# Mutating a nanobody against a bacterial carrier domain protein

The target was a bacterial carrier domain-containing protein: MNNIETKCVQLFSKIMGVPAKSIGDHSSPDTIEEWDSLLHVELIANLEKTFSIQISPEEGIELEDFKSIVSIVENKLH

The starting binder was a 122-residue nanobody (VHH): QVQLQESGGGSVQAGGSLKLSCAASGRTSSIFAMGWFRQAPGQDREFVATIAFSGVTYYADSVKGRFTISRDNAKNTGYLQMNSLKPEDTAVYYCAAGRGQRVRSVSEVHYWGQGTQVTVSS

Modelled complex:
Amino acid sequence: MNNIETKCVQLFSKIMGVPAKSIGDHSSPDTIEEWDSLLHVELIANLEKTFSIQISPEEGIELEDFKSIVSIVENKLH
Amino acid sequence: QVQLQESGGGSVQAGGSLKLSCAASGRTSSIFAMGWFRQAPGQDREFVATIAFSGVTYYADSVKGRFTISRDNAKNTGYLQMNSLKPEDTAVYYCAAGRGQRVRSVSEVHYWGQGTQVTVSS
């Protein structure tokens, strides 16, 4: 697990209130009950702050699982 | 559990307007996307419009420019303003909601309303 993915796991775990061990590539609102629409908005804001990136509303609708969250952060930092 | 209740259906002349409402109740924070589908007799349910929690919208080509989807997240209510109605818009309209960022196909819908009839006469 690379440094970006590790930070994403830690941030997700903190915001959603779930164990880091329970987070995998295919984790989604369907598999993580705590992942609701309000906490999703909070997650996006914290990703932007933590990584000094901007995620547009249009880009945000593609963030349907944890893998896609890590991918958008990686893409923005390249 | 989420329940969806539509209102605002009815009969209008071609060129008229209607506004549909969809009130969500129960565990409403589970809803990310809201949307509308419609079904004419003998047809499958077809996508009309969807709106993400963030406000990003998508429309079917057949309604683009005539229909406007919106939502009031504080009231857990979605709306479909239908202008310049045509006879081919006649259908049962279903409110839809999902835990994904959009509900553009039947497979993406997690919660359905009971439907409301819209009839547009020549």

Residues are numbered sequentially along each chain, not by an antibody scheme. All structures and binding effects here were computed rather than measured, and they may be mistaken.

The site on the target included a loop from Pro29 to Asp36, a helix bearing Ser37, Leu38, His40, Val41 and Ile44, a helical stretch from Pro57 to Ile61, and a loop bearing Glu64. Acidic residues thus bordered a largely nonpolar surface. Initially, the nanobody's CDR1 loop lay around target Ser37, CDR2 rested on the helices, and CDR3 made mostly polar contacts.

## Round 1: Ser29→Thr and Arg104→Leu

This pair was expected to enhance affinity and became the best design so far. In CDR1, Thr29 preserved serine's packing on target Asp36 and its backbone hydrogen bonds with target Ser37. It also reached target Leu38, a suitable partner for threonine's extra methyl group. CDR3 position 104 had no stable contact before or after, while binder Gln101 gained packing on target Glu64. Neither mutation could be credited alone.

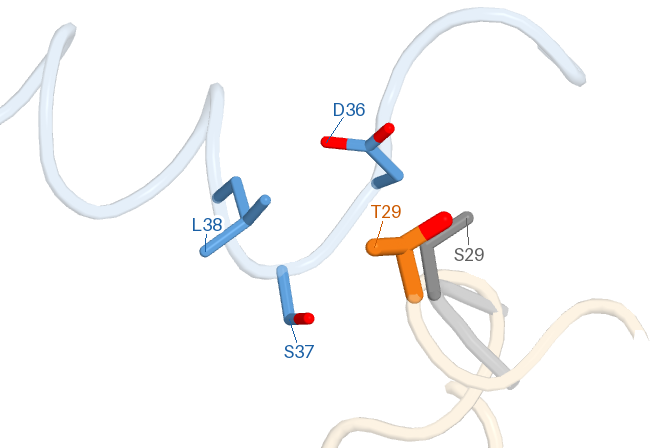
Ser29→Thr beside target Asp36, Ser37 and Leu38, with the old side chain gray, the new one orange and target residues blue. Only one of the repeated predictions is pictured each time, with dashes for its possible hydrogen bonds; only those that persist from model to model count as bonds in the text.

## Round 2: Thr29→Ser and Gln101→Asn

The variant scored below the best design so far and was dropped. Ser29 kept threonine's contacts and added a hydrogen bond to target Asp36. In CDR3, Gln101 had hydrogen-bonded to target His40 and Glu64 and packed on target Ile61. Asparagine, one methylene shorter, engaged only Ile61, suggesting that glutamine's reach mattered.

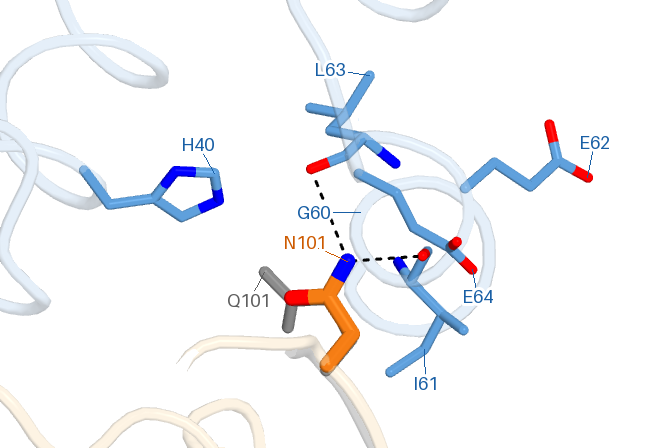
Gln101→Asn near target His40, Ile61 and Glu64.

## Round 3: Thr29→Ser, Ser107→Asp and His110→Asp

Together these were predicted to bind far worse and were discarded. No reliable complex emerged, so new contacts could not be read. In CDR3, Ser107 had made no lasting contact, but His110 had hydrogen-bonded to target Asp30. Removing that bond while adding negative charge against an acidic target may have been costly in this background.

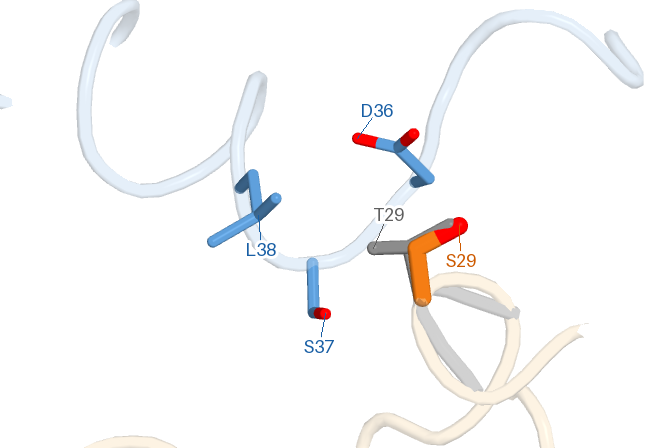
Thr29→Ser with target Asp36, Ser37 and Leu38.

## Round 4: Phe32→Gln and Arg99→Ala

A large reduction in affinity was expected, and the pair was rejected. The variant could not be placed with confidence. CDR1's Phe32 had nestled among target Pro29, Trp35, Asp36, Ser37 and His40, while CDR3's Arg99 had hydrogen-bonded to the backbone of target Pro29 and Trp35. Glutamine lacks a broad nonpolar face, and alanine cannot supply those bonds, so either loss could have contributed.

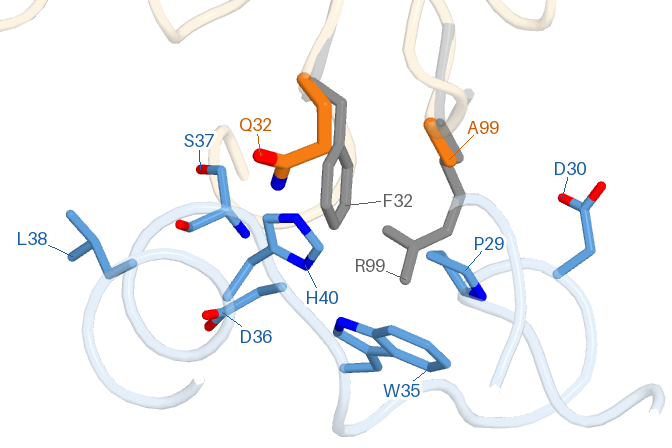
Phe32→Gln and Arg99→Ala, laid onto the earlier design's pose, near target Pro29, Trp35 and His40.

## Round 5: Phe53→Trp and His110→Ser

This combination scored far below the best design so far and was set aside. Its binding position was uncertain. CDR2's Phe53 had lain against target Ser37 and Val41, where tryptophan may have been too bulky. Serine at binder position 110 was also perhaps too short to reach target Asp30.

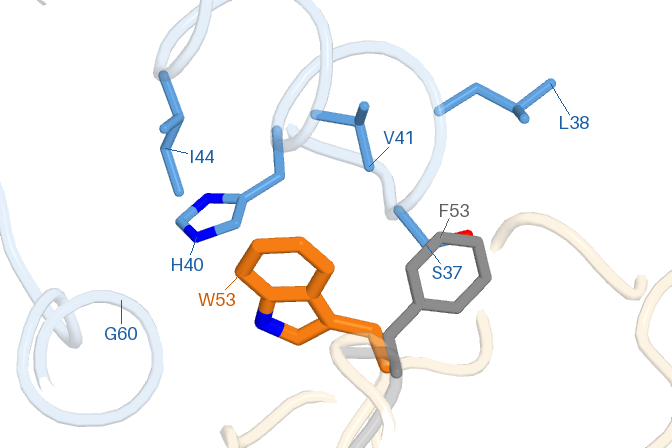
Phe53→Trp beside target Ser37, Leu38 and Val41.

## Round 6: Ser30→Val and Arg99→Gly

Predicted binding was much worse, and neither mutation was kept. The model again found no dependable arrangement. CDR1's Ser30 had no regular partner to lose, which made Arg99 the likelier cause. Glycine removed the side chain that had gripped the target loop at Pro29 and Trp35, and may have loosened CDR3.

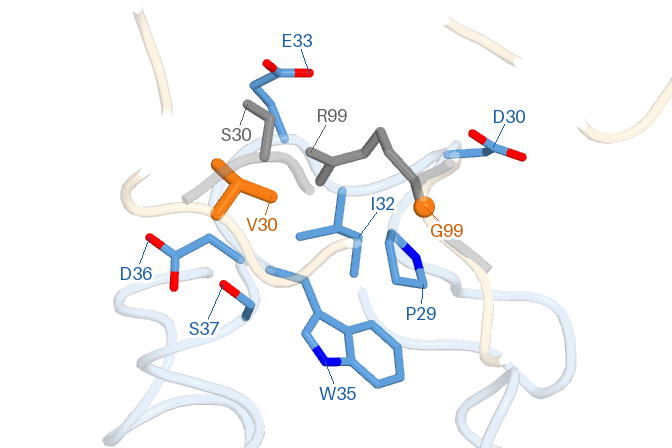
Ser30→Val and Arg99→Gly, superimposed on the earlier design's pose, near target Pro29, Glu33 and Trp35.

## Round 7: Thr29→His and Phe32→Met

These mutations were expected to reduce affinity and were not retained. His29 kept the backbone bonds with target Ser37 but lost contact with target Leu38, and binder Ile31 lost its own backbone bond to Ser37. Met32 touched the same target residues as phenylalanine, although a flexible chain may fill that space less snugly than a ring. CDR1 appeared less well seated.

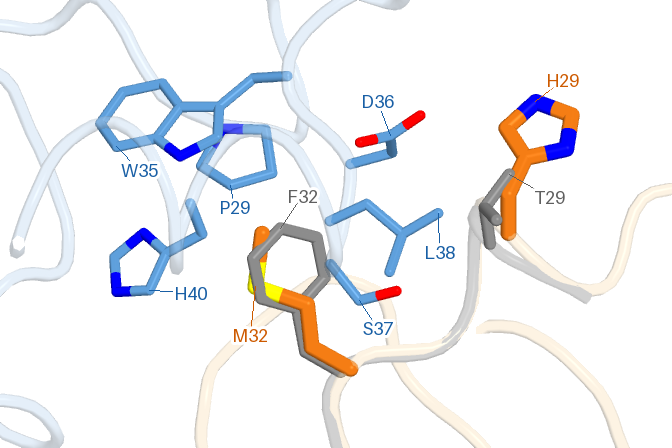
Thr29→His and Phe32→Met among target Pro29, Trp35, Ser37, Leu38 and His40.

## Round 8: Arg99→Phe and Arg102→Lys

The pair scored far below the best design so far and was abandoned. No credible pose was obtained. In CDR3, lysine preserved the charge of Arg102, which had rested on target Ile61. Phenylalanine offered bulk at position 99 but no side-chain donor for the target backbone. Every replacement of Arg99 had accompanied a severe predicted loss, pointing to its hydrogen bonds, although none was tested alone.

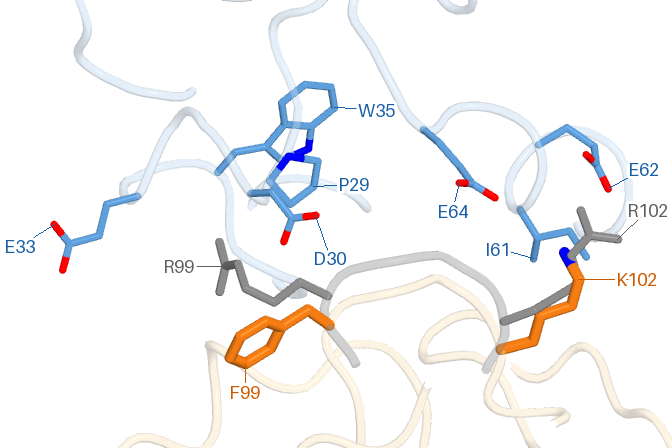
Arg99→Phe and Arg102→Lys near target Pro29, Trp35 and Ile61.

## Round 9: Phe53→Trp and Ser54→Leu

This CDR2 variant was predicted to bind worse and was not adopted. Trp53 kept contact with target Val41 but lost target Ser37. Ser54 had only grazed target Pro57 and Ile61, whereas leucine packed against Pro57 and Gly60. Binder Arg102 exchanged packing on target Ile61 for a salt bridge with target Glu62. A poor tryptophan fit may have outweighed the added contacts.

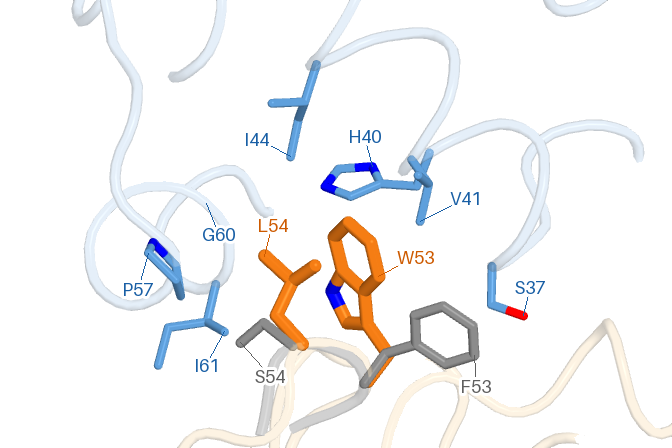
Phe53→Trp and Ser54→Leu facing target Ser37, Val41, Pro57 and Gly60.

## Round 10: Thr29→Asp and Phe32→Trp

Affinity was expected to fall sharply, so the best design so far stood. Without a trustworthy complex, the cause remained uncertain. Asp29 would bring a negative charge beside target Asp36, and Trp32 might overfill the space that phenylalanine occupied between target Pro29, Trp35 and His40.

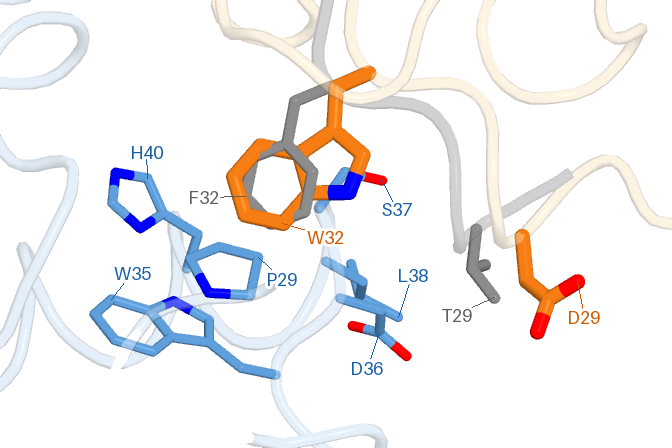
Thr29→Asp and Phe32→Trp near target Trp35, Asp36, Ser37 and His40.

## Round 11: Ser54→Leu and Gly100→Arg

This variant scored above the best design so far and replaced it. With Phe53 as its neighbor, Leu54 packed on target Ile44, Gly60 and Ile61, covering nonpolar surface that serine had scarcely reached. In CDR3, Gly100 had only brushed target Glu64, but arginine formed salt bridges with both Glu64 and Asp30.

Binder Thr29 also gained a hydrogen bond to target Asp36, while binder Gln101 lost packing on target Glu64 and binder His110 lost its bond to target Asp30. Both mutations suited their surroundings, and their shares could not be separated.

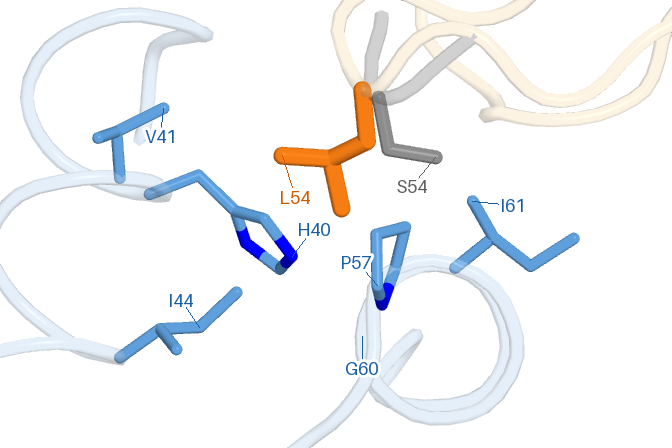
Ser54→Leu against target Ile44, Gly60 and Ile61.

## Round 12: Arg27→Asn and Leu54→Phe

Worse binding was predicted, and both mutations were dropped. CDR1's Arg27 had formed a salt bridge with target Glu33, which neutral asparagine did not replace. Phe54 spread across target His40, Val41, Ile44, Pro57 and Gly60 but left Ile61. Binder Phe53 also lost target Leu38, and binder Arg102 lost target Ile61. The ring's wider coverage may have come at its neighbors' expense.

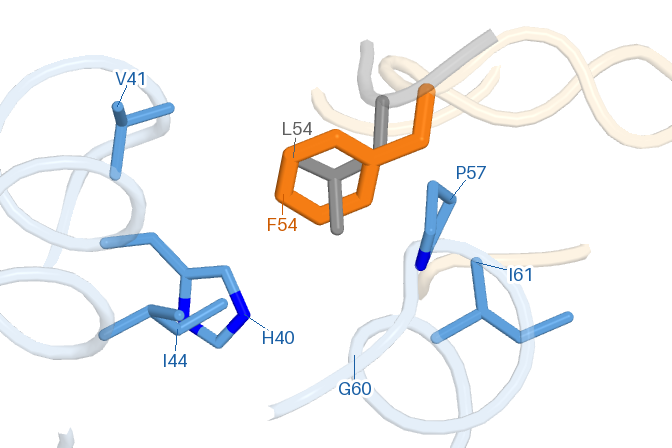
Leu54→Phe among target His40, Val41, Ile44, Pro57 and Gly60.

## Round 13: Ser30→Arg, Phe53→Leu and His110→Asp

The three mutations were expected to enhance affinity and were carried forward. Ser30 had been only marginally near target Asp36, whereas Arg30 formed a salt bridge with target Glu33. The smaller Leu53 kept target Ser37 and Val41 and traded Leu38 for His40, although binder Leu54 lost target Ile44 and Ile61.

Asp110 made no persistent contact. It had also appeared in round 3, but by now His110 hardly touched target Asp30, so replacing it probably cost less.

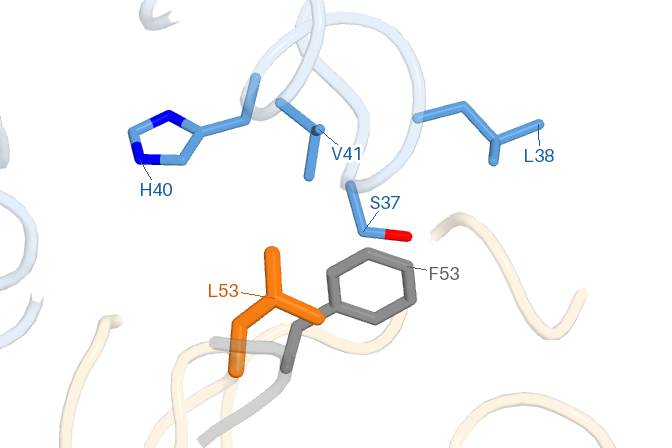
Phe53→Leu beside target Ser37, Leu38, His40 and Val41.

## Round 14: Leu53→Phe and Tyr58→Phe

The variant scored about level with the best design so far, which was retained. Phe53 regained target Leu38 and gave up His40, while CDR2's Phe58 lay on target Ile61 as tyrosine had. Binder Leu54 recovered target Ile44 and Ile61, and binder Arg102 paired with target Glu62, but binder Gln101 lost its bond to target His40. These changes may have offset one another.

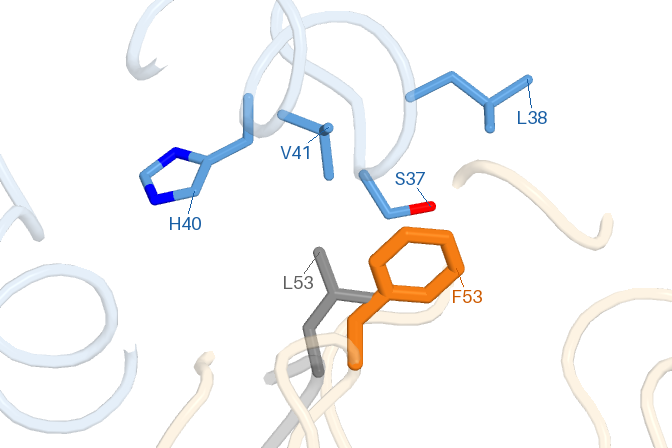
Leu53→Phe with target Ser37, Leu38, His40 and Val41.

## Round 15: Arg30→Tyr and Ile31→Pro

This CDR1 pair was predicted to bind far worse and was discarded. Its placement was unresolved. Tyrosine could not sustain the salt bridge with target Glu33. Ile31 had only lightly touched target Ser37, but proline lacks a backbone NH and restricts loop shape, so it may have disturbed the surrounding bonds.

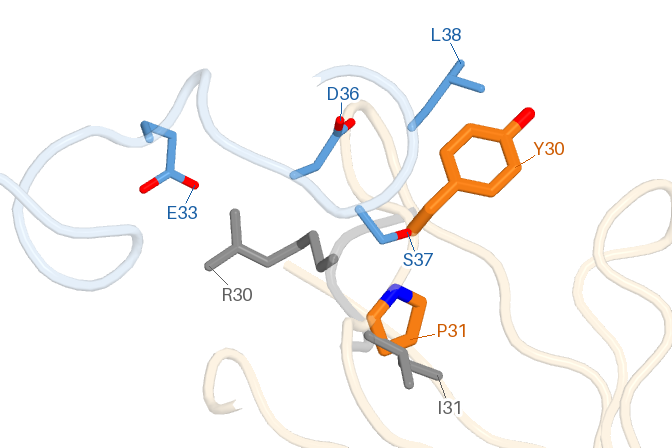
Arg30→Tyr and Ile31→Pro near target Glu33, Asp36 and Ser37.

## Round 16: Tyr58→Phe and Val103→Ile

These mutations scored above the best design so far and were kept. Phe58 still packed on target Ile61, a contact that needs no hydroxyl. CDR3 position 103 had no consistent target contact with either side chain. Binder Gln101 gained a backbone hydrogen bond to target Glu64, while binder Arg102 lost its salt bridge there. The contacts did not clearly explain the gain.

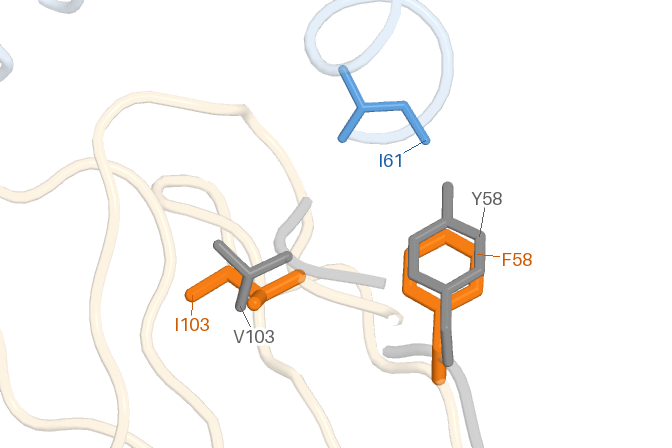
Tyr58→Phe and Val103→Ile, shown with target Ile61.

## The final design

Round 16 gave the best design overall: QVQLQESGGGSVQAGGSLKLSCAASGRTTRIFAMGWFRQAPGQDREFVATIALLGVTFYADSVKGRFTISRDNAKNTGYLQMNSLKPEDTAVYYCAAGRRQRILSVSEVDYWGQGTQVTVSS

It carried Ser29→Thr, Ser30→Arg, Phe53→Leu, Ser54→Leu, Tyr58→Phe, Gly100→Arg, Val103→Ile, Arg104→Leu and His110→Asp. It was predicted to bind far better than the starting nanobody, with a confidently modelled interface.

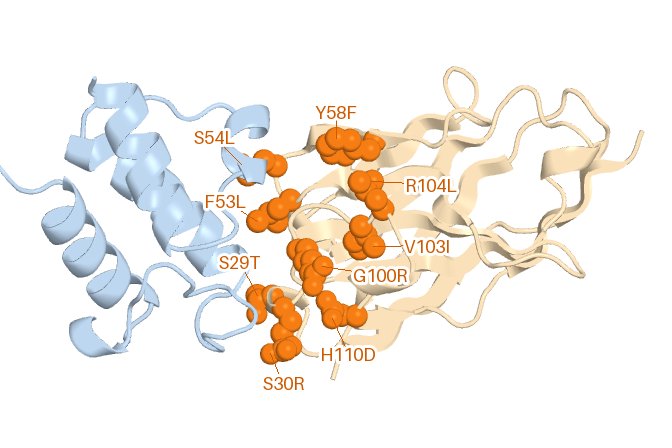
The final complex, with the target pale blue, the binder pale orange and side chains that differ from the start as orange spheres.

## What the target wants from a binder

The predictions favored a CDR1 whose backbone bonds to target Ser37 through positions 29 and 31, with a small threonine at 29 and phenylalanine at 32 beside target Trp35 and His40. In CDR3, they favored Arg99 donating hydrogen bonds to the target loop's backbone and Gln101 spanning target His40, Ile61 and Glu64.

For the target's helices, they favored moderately sized nonpolar side chains in CDR2: leucine or phenylalanine at 53 against Val41, leucine at 54 against Pro57, and Val56 and Phe58 against Ile61. Arginine suited the acidic rim, with binder Arg30 pairing with target Glu33. Salt bridges shifted, however, and those of binder Arg27, Arg100 and Arg102 were not among the final contacts.

The predictions argued against replacing binder Phe32 or Arg99, shortening Gln101, or introducing tryptophan at 53, proline at 31 or aspartate at 29. Because mutations always came in combination, these preferences remain inferences.